Biochemist: The target is the bacterial UPF0213 protein EH105704_02_02120: MNCWFLYLIRTADNRLYTGITTDTQRRLLQHQAGKGARALRGKGELTMVFTEKIGERSLALRIEYRIKQLPKQEKERLVAGEVALTDLFADLPAPAIRND

The starting antibody Fv, numbered sequentially along each chain, is: VH: QVQLVQSGAEVKKPGSSVKVSCKASGGTSDNLVIHWVRQAPGQGLEWMGEIFLDQGVADYNQRFKGRVTITADESTSTAYMELSSLRSEDTAVYYCARFLPPTPVFTAAIWGQGTLVTVSS VL: DIVMTQTPLSLSVTPGQPASISCRSSQSLSVKGFPPFLHWYLQKPGQSPQLLIYEASNRFSGVPDRFSGSGSGTDFTLKISRVEAEDVGVYYCMQNPKSPHTFGQGTKLEIK

Computed backbone of the complex, before any changes:
Amino acid sequence: MNCWFLYLIRTADNRLYTGITTDTQRRLLQHQAGKGARALRGKGELTMVFTEKIGERSLALRIEYRIKQLPKQEKERLVAGEVALTDLFADLPAPAIRND
Amino acid sequence: QVQLVQSGAEVKKPGSSVKVSCKASGGTSDNLVIHWVRQAPGQGLEWMGEIFLDQGVADYNQRFKGRVTITADESTSTAYMELSSLRSEDTAVYYCARFLPPTPVFTAAIWGQGTLVTVSS
Amino acid sequence: DIVMTQTPLSLSVTPGQPASISCRSSQSLSVKGFPPFLHWYLQKPGQSPQLLIYEASNRFSGVPDRFSGSGSGTDFTLKISRVEAEDVGVYYCMQNPKSPHTFGQGTKLEIK
């Protein structure tokens, strides 16, 4: 069973794009090559500024739906670590601890 | 205009395979999900699976596992559903469906015209 | 699998009268922080299904306001305030995105 991740990509003109995928590196390369979302085409360098493991596909779809509806300022708080996904959605598992 | 156009009706013998196409037009977006749903004559609707068109990641109803393969060709915005080892109970109309904003991306909002697959000897 | 159970399975209505269709899920569709992803479809004779209501209560584009949806948890209702001849067909409730996506058995609406 594939594990799904939520991600946010920052464009060169400082916009945030929300998506889900099973492989964040592959998805970023797809977007950078112009083979992904139309909203990201021609937006210059793309930087993945947030990733979080979600797990089950159905939960990831629901989370993406809600995060896409947030105003940019709230998405920036998520990127900055000022708000965790678990603060927004009570049913999420605790985020994985990053070592390095 | 957002549309889904499916391939034409097919008559198949038991034990063979069928591959139905579904071409999306009027907008390709990130996370476009194409669903496949079938309806046997006089029966209800049965979800078979779905695919993220531009990621190529499919999810299946386990009752069809081993017989259904769902694929996509992003360059033509076309999804495919292939059903193998056909039986007479696979006679049905096969539909594809997709979302339309503002519905969630996983919602079956726009439906194709349907493809009748008849399995008989 | 989440089983979706519709009642009644058949409904005969005099034009201009209200109609109500119930859909019950075997598991709660309530997830904190999300709307219930319970949708209603109409399949008119000889046609593909068409979306009427998404997220339990939101009318899809072009759907007349005589259609309304409500409910939460395991119990959901589609109401037609005044049935018209064009409303004939089979109504389905459907849940997603929990895999497999599942439909109710359908409710056939006829004009008497």

Structural biologist: Every verdict on binding comes from computation, as does every structure, and none is measured.

Biochemist: What does VL Ser30→Asp + VL Asn96→Glu do?

Structural biologist: Predicted binding is reduced, so the starting design remains the reference. In CDR-L3, VL Asn96 only grazes target Arg62, whereas glutamate forms a salt bridge with it and hydrogen-bonds to target Ser58. However, the pose shifts, and VH loses links to target Thr21, Arg27 and Ala37, which may outweigh the gain. VL position 30 makes no stable contact either way.

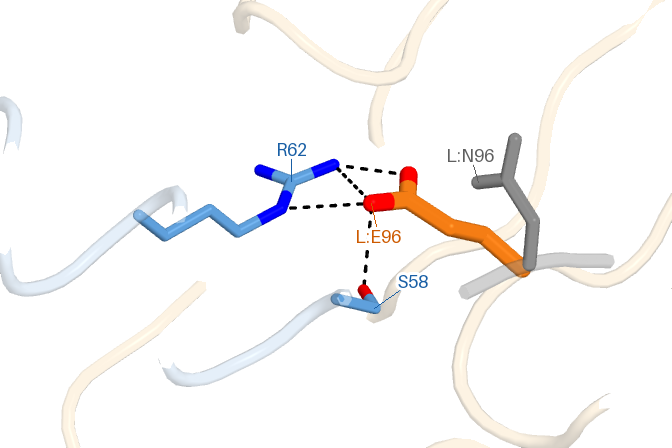
VL Asn96→Glu beside target Ser58 and Arg62, with the old binder laid onto the new pose (old side chain gray, new orange, target residues blue). Only one of the repeated predictions is pictured each time, with dashes for its possible hydrogen bonds; some don't hold up in repeat predictions, and the text doesn't count them.

Biochemist: And VH Asn31→Leu + VH Phe106→Tyr?

Structural biologist: That is expected to hurt badly. Leucine cannot keep the hydrogen bond from CDR-H1 to target Glu64, and tyrosine adds a polar hydroxyl to the CDR-H3 ring resting on target Leu61. Either could be responsible, and there is no reliable pose to inspect.

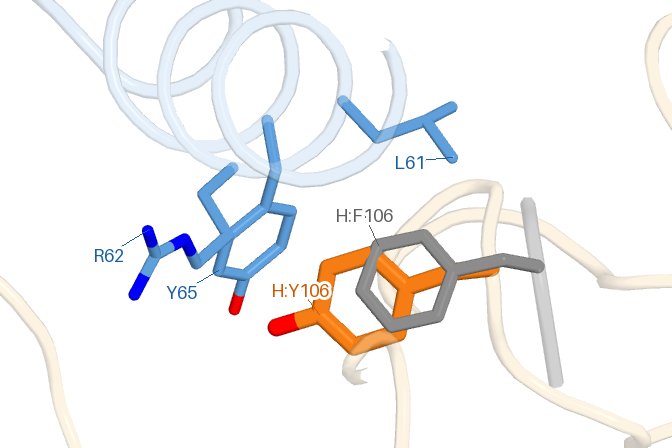
VH Phe106→Tyr with target Leu61, Arg62 and Tyr65.

Biochemist: What about VH Asp54→Trp + VL Val31→Lys?

Structural biologist: The pair is predicted to be strongly deleterious. Tryptophan removes the CDR-H2 charge that pairs with target Arg27, while lysine brings a positive charge where valine brushed target Arg62. Repulsion is plausible, but the new pose is uncertain.

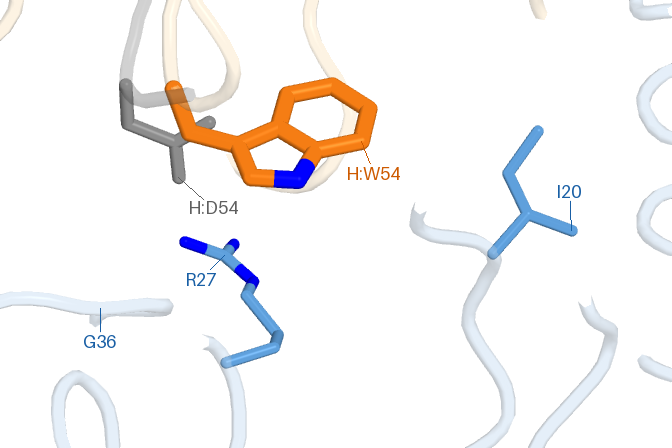
VH Asp54→Trp with target Ile20, Arg27 and Gly36.

Biochemist: How does VH Pro104→Met + VL Phe34→Asp fare?

Structural biologist: Predicted binding is sharply reduced. In the reference, VH Pro104 lies against target Tyr65, and VL Phe34 in CDR-L1 covers target Arg62, Ile63, Arg66 and Phe89. A small, charged aspartate probably cannot replace that ring, though the mutations come together and yield no trustworthy pose.

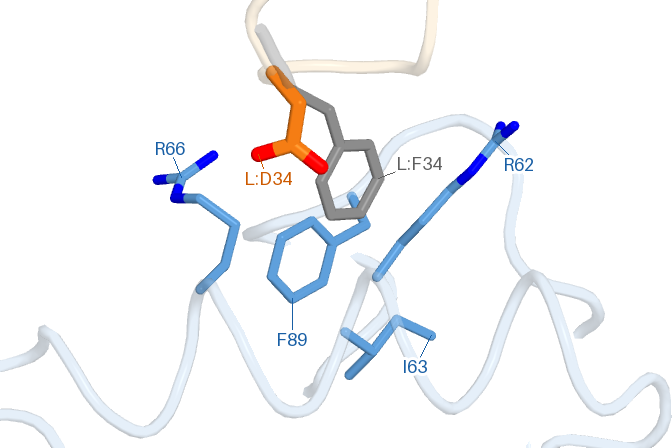
VL Phe34→Asp, laid onto the earlier pose, with target Arg62, Ile63, Arg66 and Phe89.

Biochemist: And VH Ala108→Met + VL Pro35→Gly?

Structural biologist: This is predicted to be beneficial and becomes the reference. VL Pro35 only skimmed target Tyr65, and neither new residue holds a stable contact, so the effect may come through loop shape. VH Phe99 gains packing on target Leu61, VH Phe106 on target Arg62, and VH Ala58 forms a backbone hydrogen bond to target Asn2, while some other packing is lost.

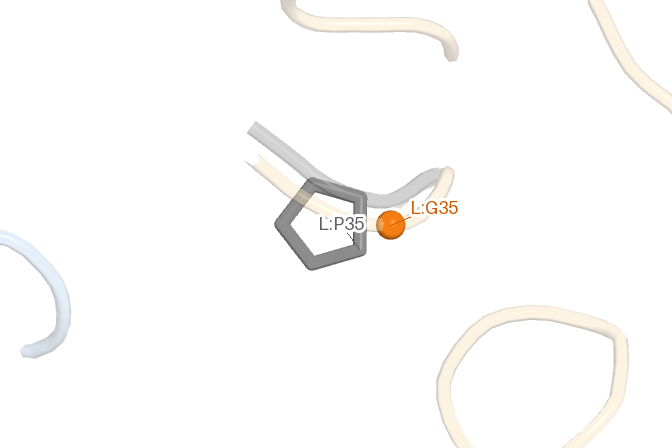
VL Pro35→Gly, with the old binder laid onto the new pose and no target residue near enough to draw.

Biochemist: What does VL Ser30→Asp + VL Asn96→Glu do on this reference?

Structural biologist: Here predicted binding is greatly improved, and both mutations are kept. VL Glu96 retains asparagine's backbone hydrogen bond to target Ser58, adds hydrogen bonding and packing there, and forms a salt bridge with target Arg62. VL Asp30 still has no stable contact. This time the VH contacts survive, suggesting that the preceding mutations let the antibody accommodate glutamate.

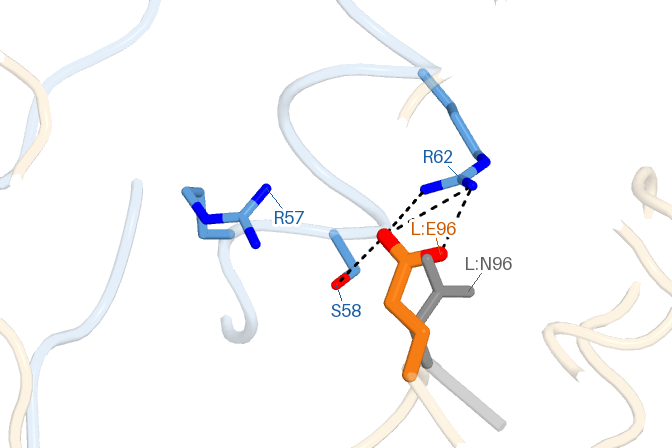
VL Asn96→Glu with target Arg57, Ser58 and Arg62.

Biochemist: What about VH Glu50→Asp + VL Glu96→Ala?

Structural biologist: They are expected to hurt severely. Alanine cannot pair with target Arg62, and the shorter aspartate in CDR-H2 may fail to reach target Arg57, the salt-bridge partner of VH Glu50. Without a dependable pose, this remains inference.

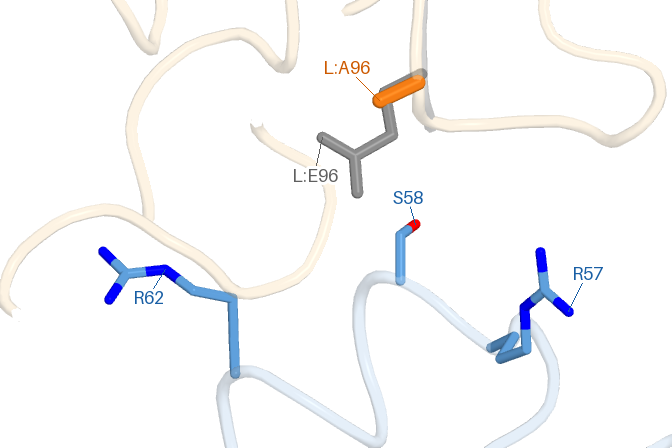
VL Glu96→Ala with target Arg57, Ser58 and Arg62.

Biochemist: And VH Phe106→His + VL Glu96→Asn?

Structural biologist: Predicted binding is much reduced. Asparagine keeps the backbone bond to target Ser58 but loses the salt bridge to target Arg62. The more polar histidine gives up target Leu61 and Tyr65, lying against Ser58 and Arg62 in a shifted pose. Both losses may contribute.

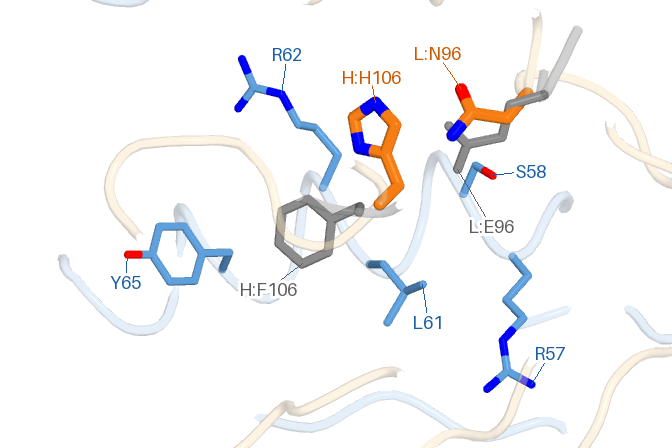
VH Phe106→His + VL Glu96→Asn with target Arg57, Ser58, Leu61, Arg62 and Tyr65.

Biochemist: How about VH Asn31→Ser + VL Glu96→Asp?

Structural biologist: The design is predicted to be neutral, so the reference stays. Both shorter side chains lose some packing, but serine still hydrogen-bonds to target Glu64 and aspartate still pairs with target Arg62. Chemistry seems to matter more than length here.

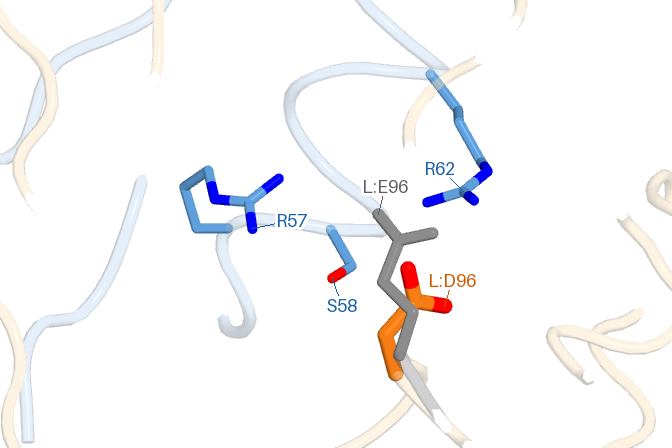
VL Glu96→Asp with target Arg57, Ser58 and Arg62.

Biochemist: And VH Asn31→Ser + VL Gly33→Phe?

Structural biologist: Predicted binding is essentially unchanged, and neither is kept. Serine again bonds to target Glu64. VL Phe33 preserves the backbone bond to target Arg66 and adds packing against target Thr86 and Phe89, perhaps offset by VH positions 31 and 52 losing target Leu61.

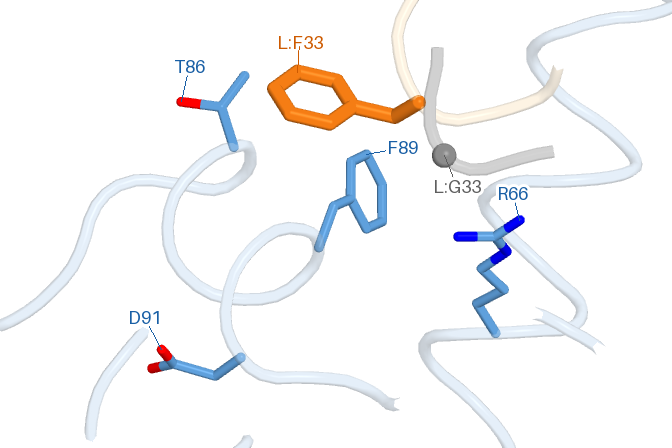
VL Gly33→Phe with target Arg66, Thr86, Phe89 and Asp91.

Biochemist: What comes of VH Phe99→Asp + VH Thr103→Ser?

Structural biologist: These CDR-H3 mutations are expected to help, giving a new reference. Local contacts do not explain it: VH Asp99 scarcely reaches target Leu61, where phenylalanine packed, and VH Ser103 only brushes target Tyr65. The benefit may arise in CDR-L1, where VL Lys32 now engages target Ala90 and Asp91, and VL Phe34 regains target Phe89. Meanwhile, VH Asp54 loses its salt bridge to target Arg27.

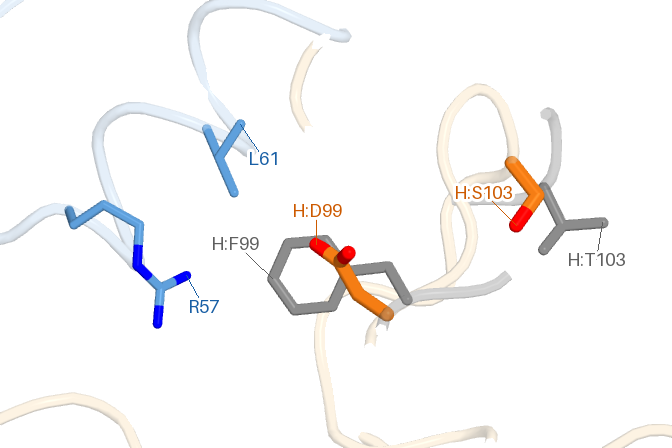
VH Phe99→Asp + VH Thr103→Ser with target Arg57 and Leu61.

Biochemist: And VH Asn31→Tyr + VH Phe106→Gly?

Structural biologist: That is predicted to be highly deleterious. Tyrosine loses asparagine's hold on target Leu61 and Glu64, while glycine removes the ring spanning target Leu61, Arg62 and Tyr65, probably leaving a gap. The recently gained CDR-L1 contacts disappear too.

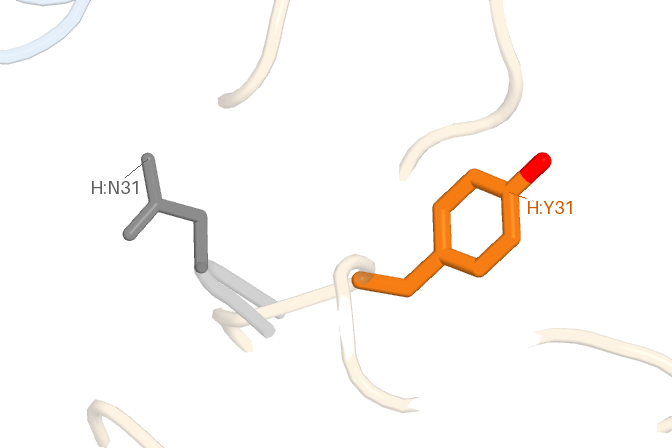
VH Asn31→Tyr, with the old binder laid onto the new pose and no target residue near enough to draw.

Biochemist: What about VH Phe52→Val + VH Pro102→Leu?

Structural biologist: The predicted effect is neutral, and the reference stands. In CDR-H2, valine keeps target Trp4 and Arg57 but loses Ile20 and Leu61. VH Leu102 has no lasting contact, where proline grazed target Tyr65. Gains elsewhere, including the restored salt bridge to target Arg27, may compensate.

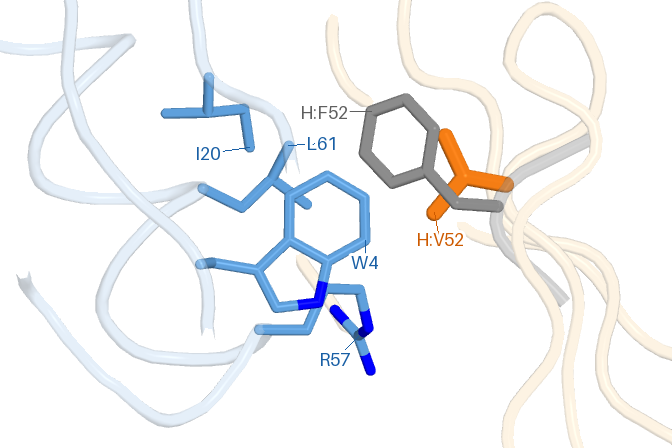
VH Phe52→Val with target Trp4, Ile20, Arg57 and Leu61.

Biochemist: And VL Glu96→Asp + VL Ser99→Gly?

Structural biologist: Predicted binding is about the same, so neither is adopted. Aspartate again maintains the salt bridge to target Arg62. Glycine adds a backbone hydrogen bond to target Glu56, and VH Asp59 reaches target Met1 and Asn2, without evident net benefit.

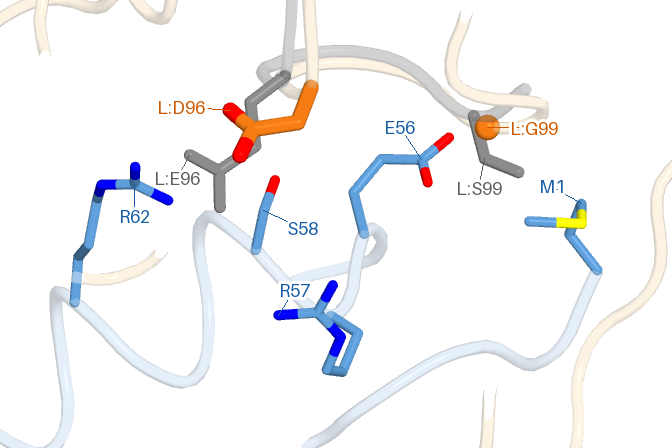
VL Glu96→Asp + VL Ser99→Gly with target Met1, Glu56, Arg57, Ser58 and Arg62.

Biochemist: How does VH Val33→Phe + VH Ser103→Val fare?

Structural biologist: It is expected to hurt. In CDR-H1, phenylalanine extends valine's contact with target Arg57 to Trp4 and Leu61, but may crowd its neighbors: VH Phe52 loses target Ile20 and Arg57, and VH Asn31 loses target Leu61. VH Val103 drops serine's faint contact with target Tyr65.

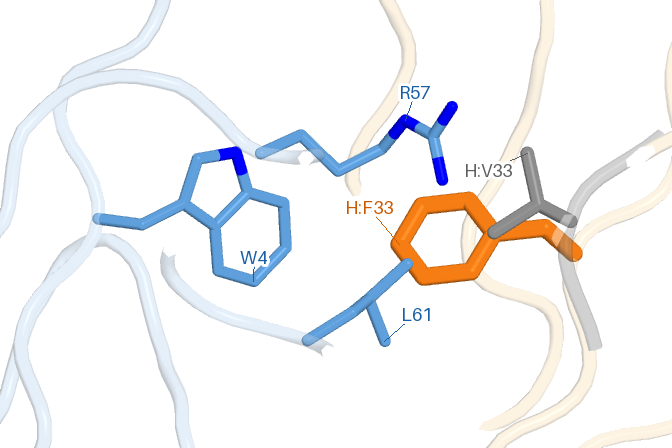
VH Val33→Phe with target Trp4, Arg57 and Leu61.

Biochemist: Which design is best overall?

Structural biologist: The one carrying VH Phe99→Asp + VH Thr103→Ser + VH Ala108→Met + VL Ser30→Asp + VL Pro35→Gly + VL Asn96→Glu, with predicted binding greatly improved over the start: VH: QVQLVQSGAEVKKPGSSVKVSCKASGGTSDNLVIHWVRQAPGQGLEWMGEIFLDQGVADYNQRFKGRVTITADESTSTAYMELSSLRSEDTAVYYCARDLPPSPVFTMAIWGQGTLVTVSS VL: DIVMTQTPLSLSVTPGQPASISCRSSQSLDVKGFGPFLHWYLQKPGQSPQLLIYEASNRFSGVPDRFSGSGSGTDFTLKISRVEAEDVGVYYCMQEPKSPHTFGQGTKLEIK

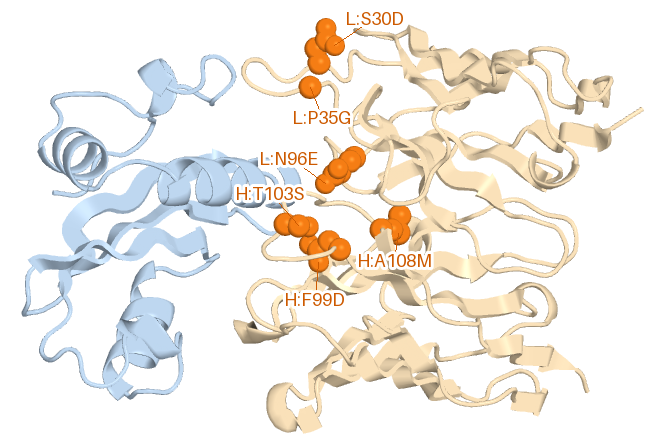
The final complex, with the target pale blue, the binder pale orange and side chains that differ from the start as orange spheres.

Biochemist: So what does this target want from a binder?

Structural biologist: The predictions favor acids and rings along its arginine-rich helical stretch from Arg57 to Arg66. VH Glu50 pairs with target Arg57, and glutamate or aspartate at VL 96 pairs with target Arg62, although the benefit appears to depend on the surrounding loops. VH Phe106, VH Pro104 and VL Phe34 supply the packing. A small polar residue at VH 31, asparagine or serine, bonds to target Glu64, while phenylalanine or valine at VH 52 covers target Trp4.

The predictions disfavor designs that remove the VL 96 charge once it is established, replace VH Phe106 or VL Phe34, or put bulky residues at VH 31, 33 or 54. Because the mutations come in pairs, each single-position preference is an inference.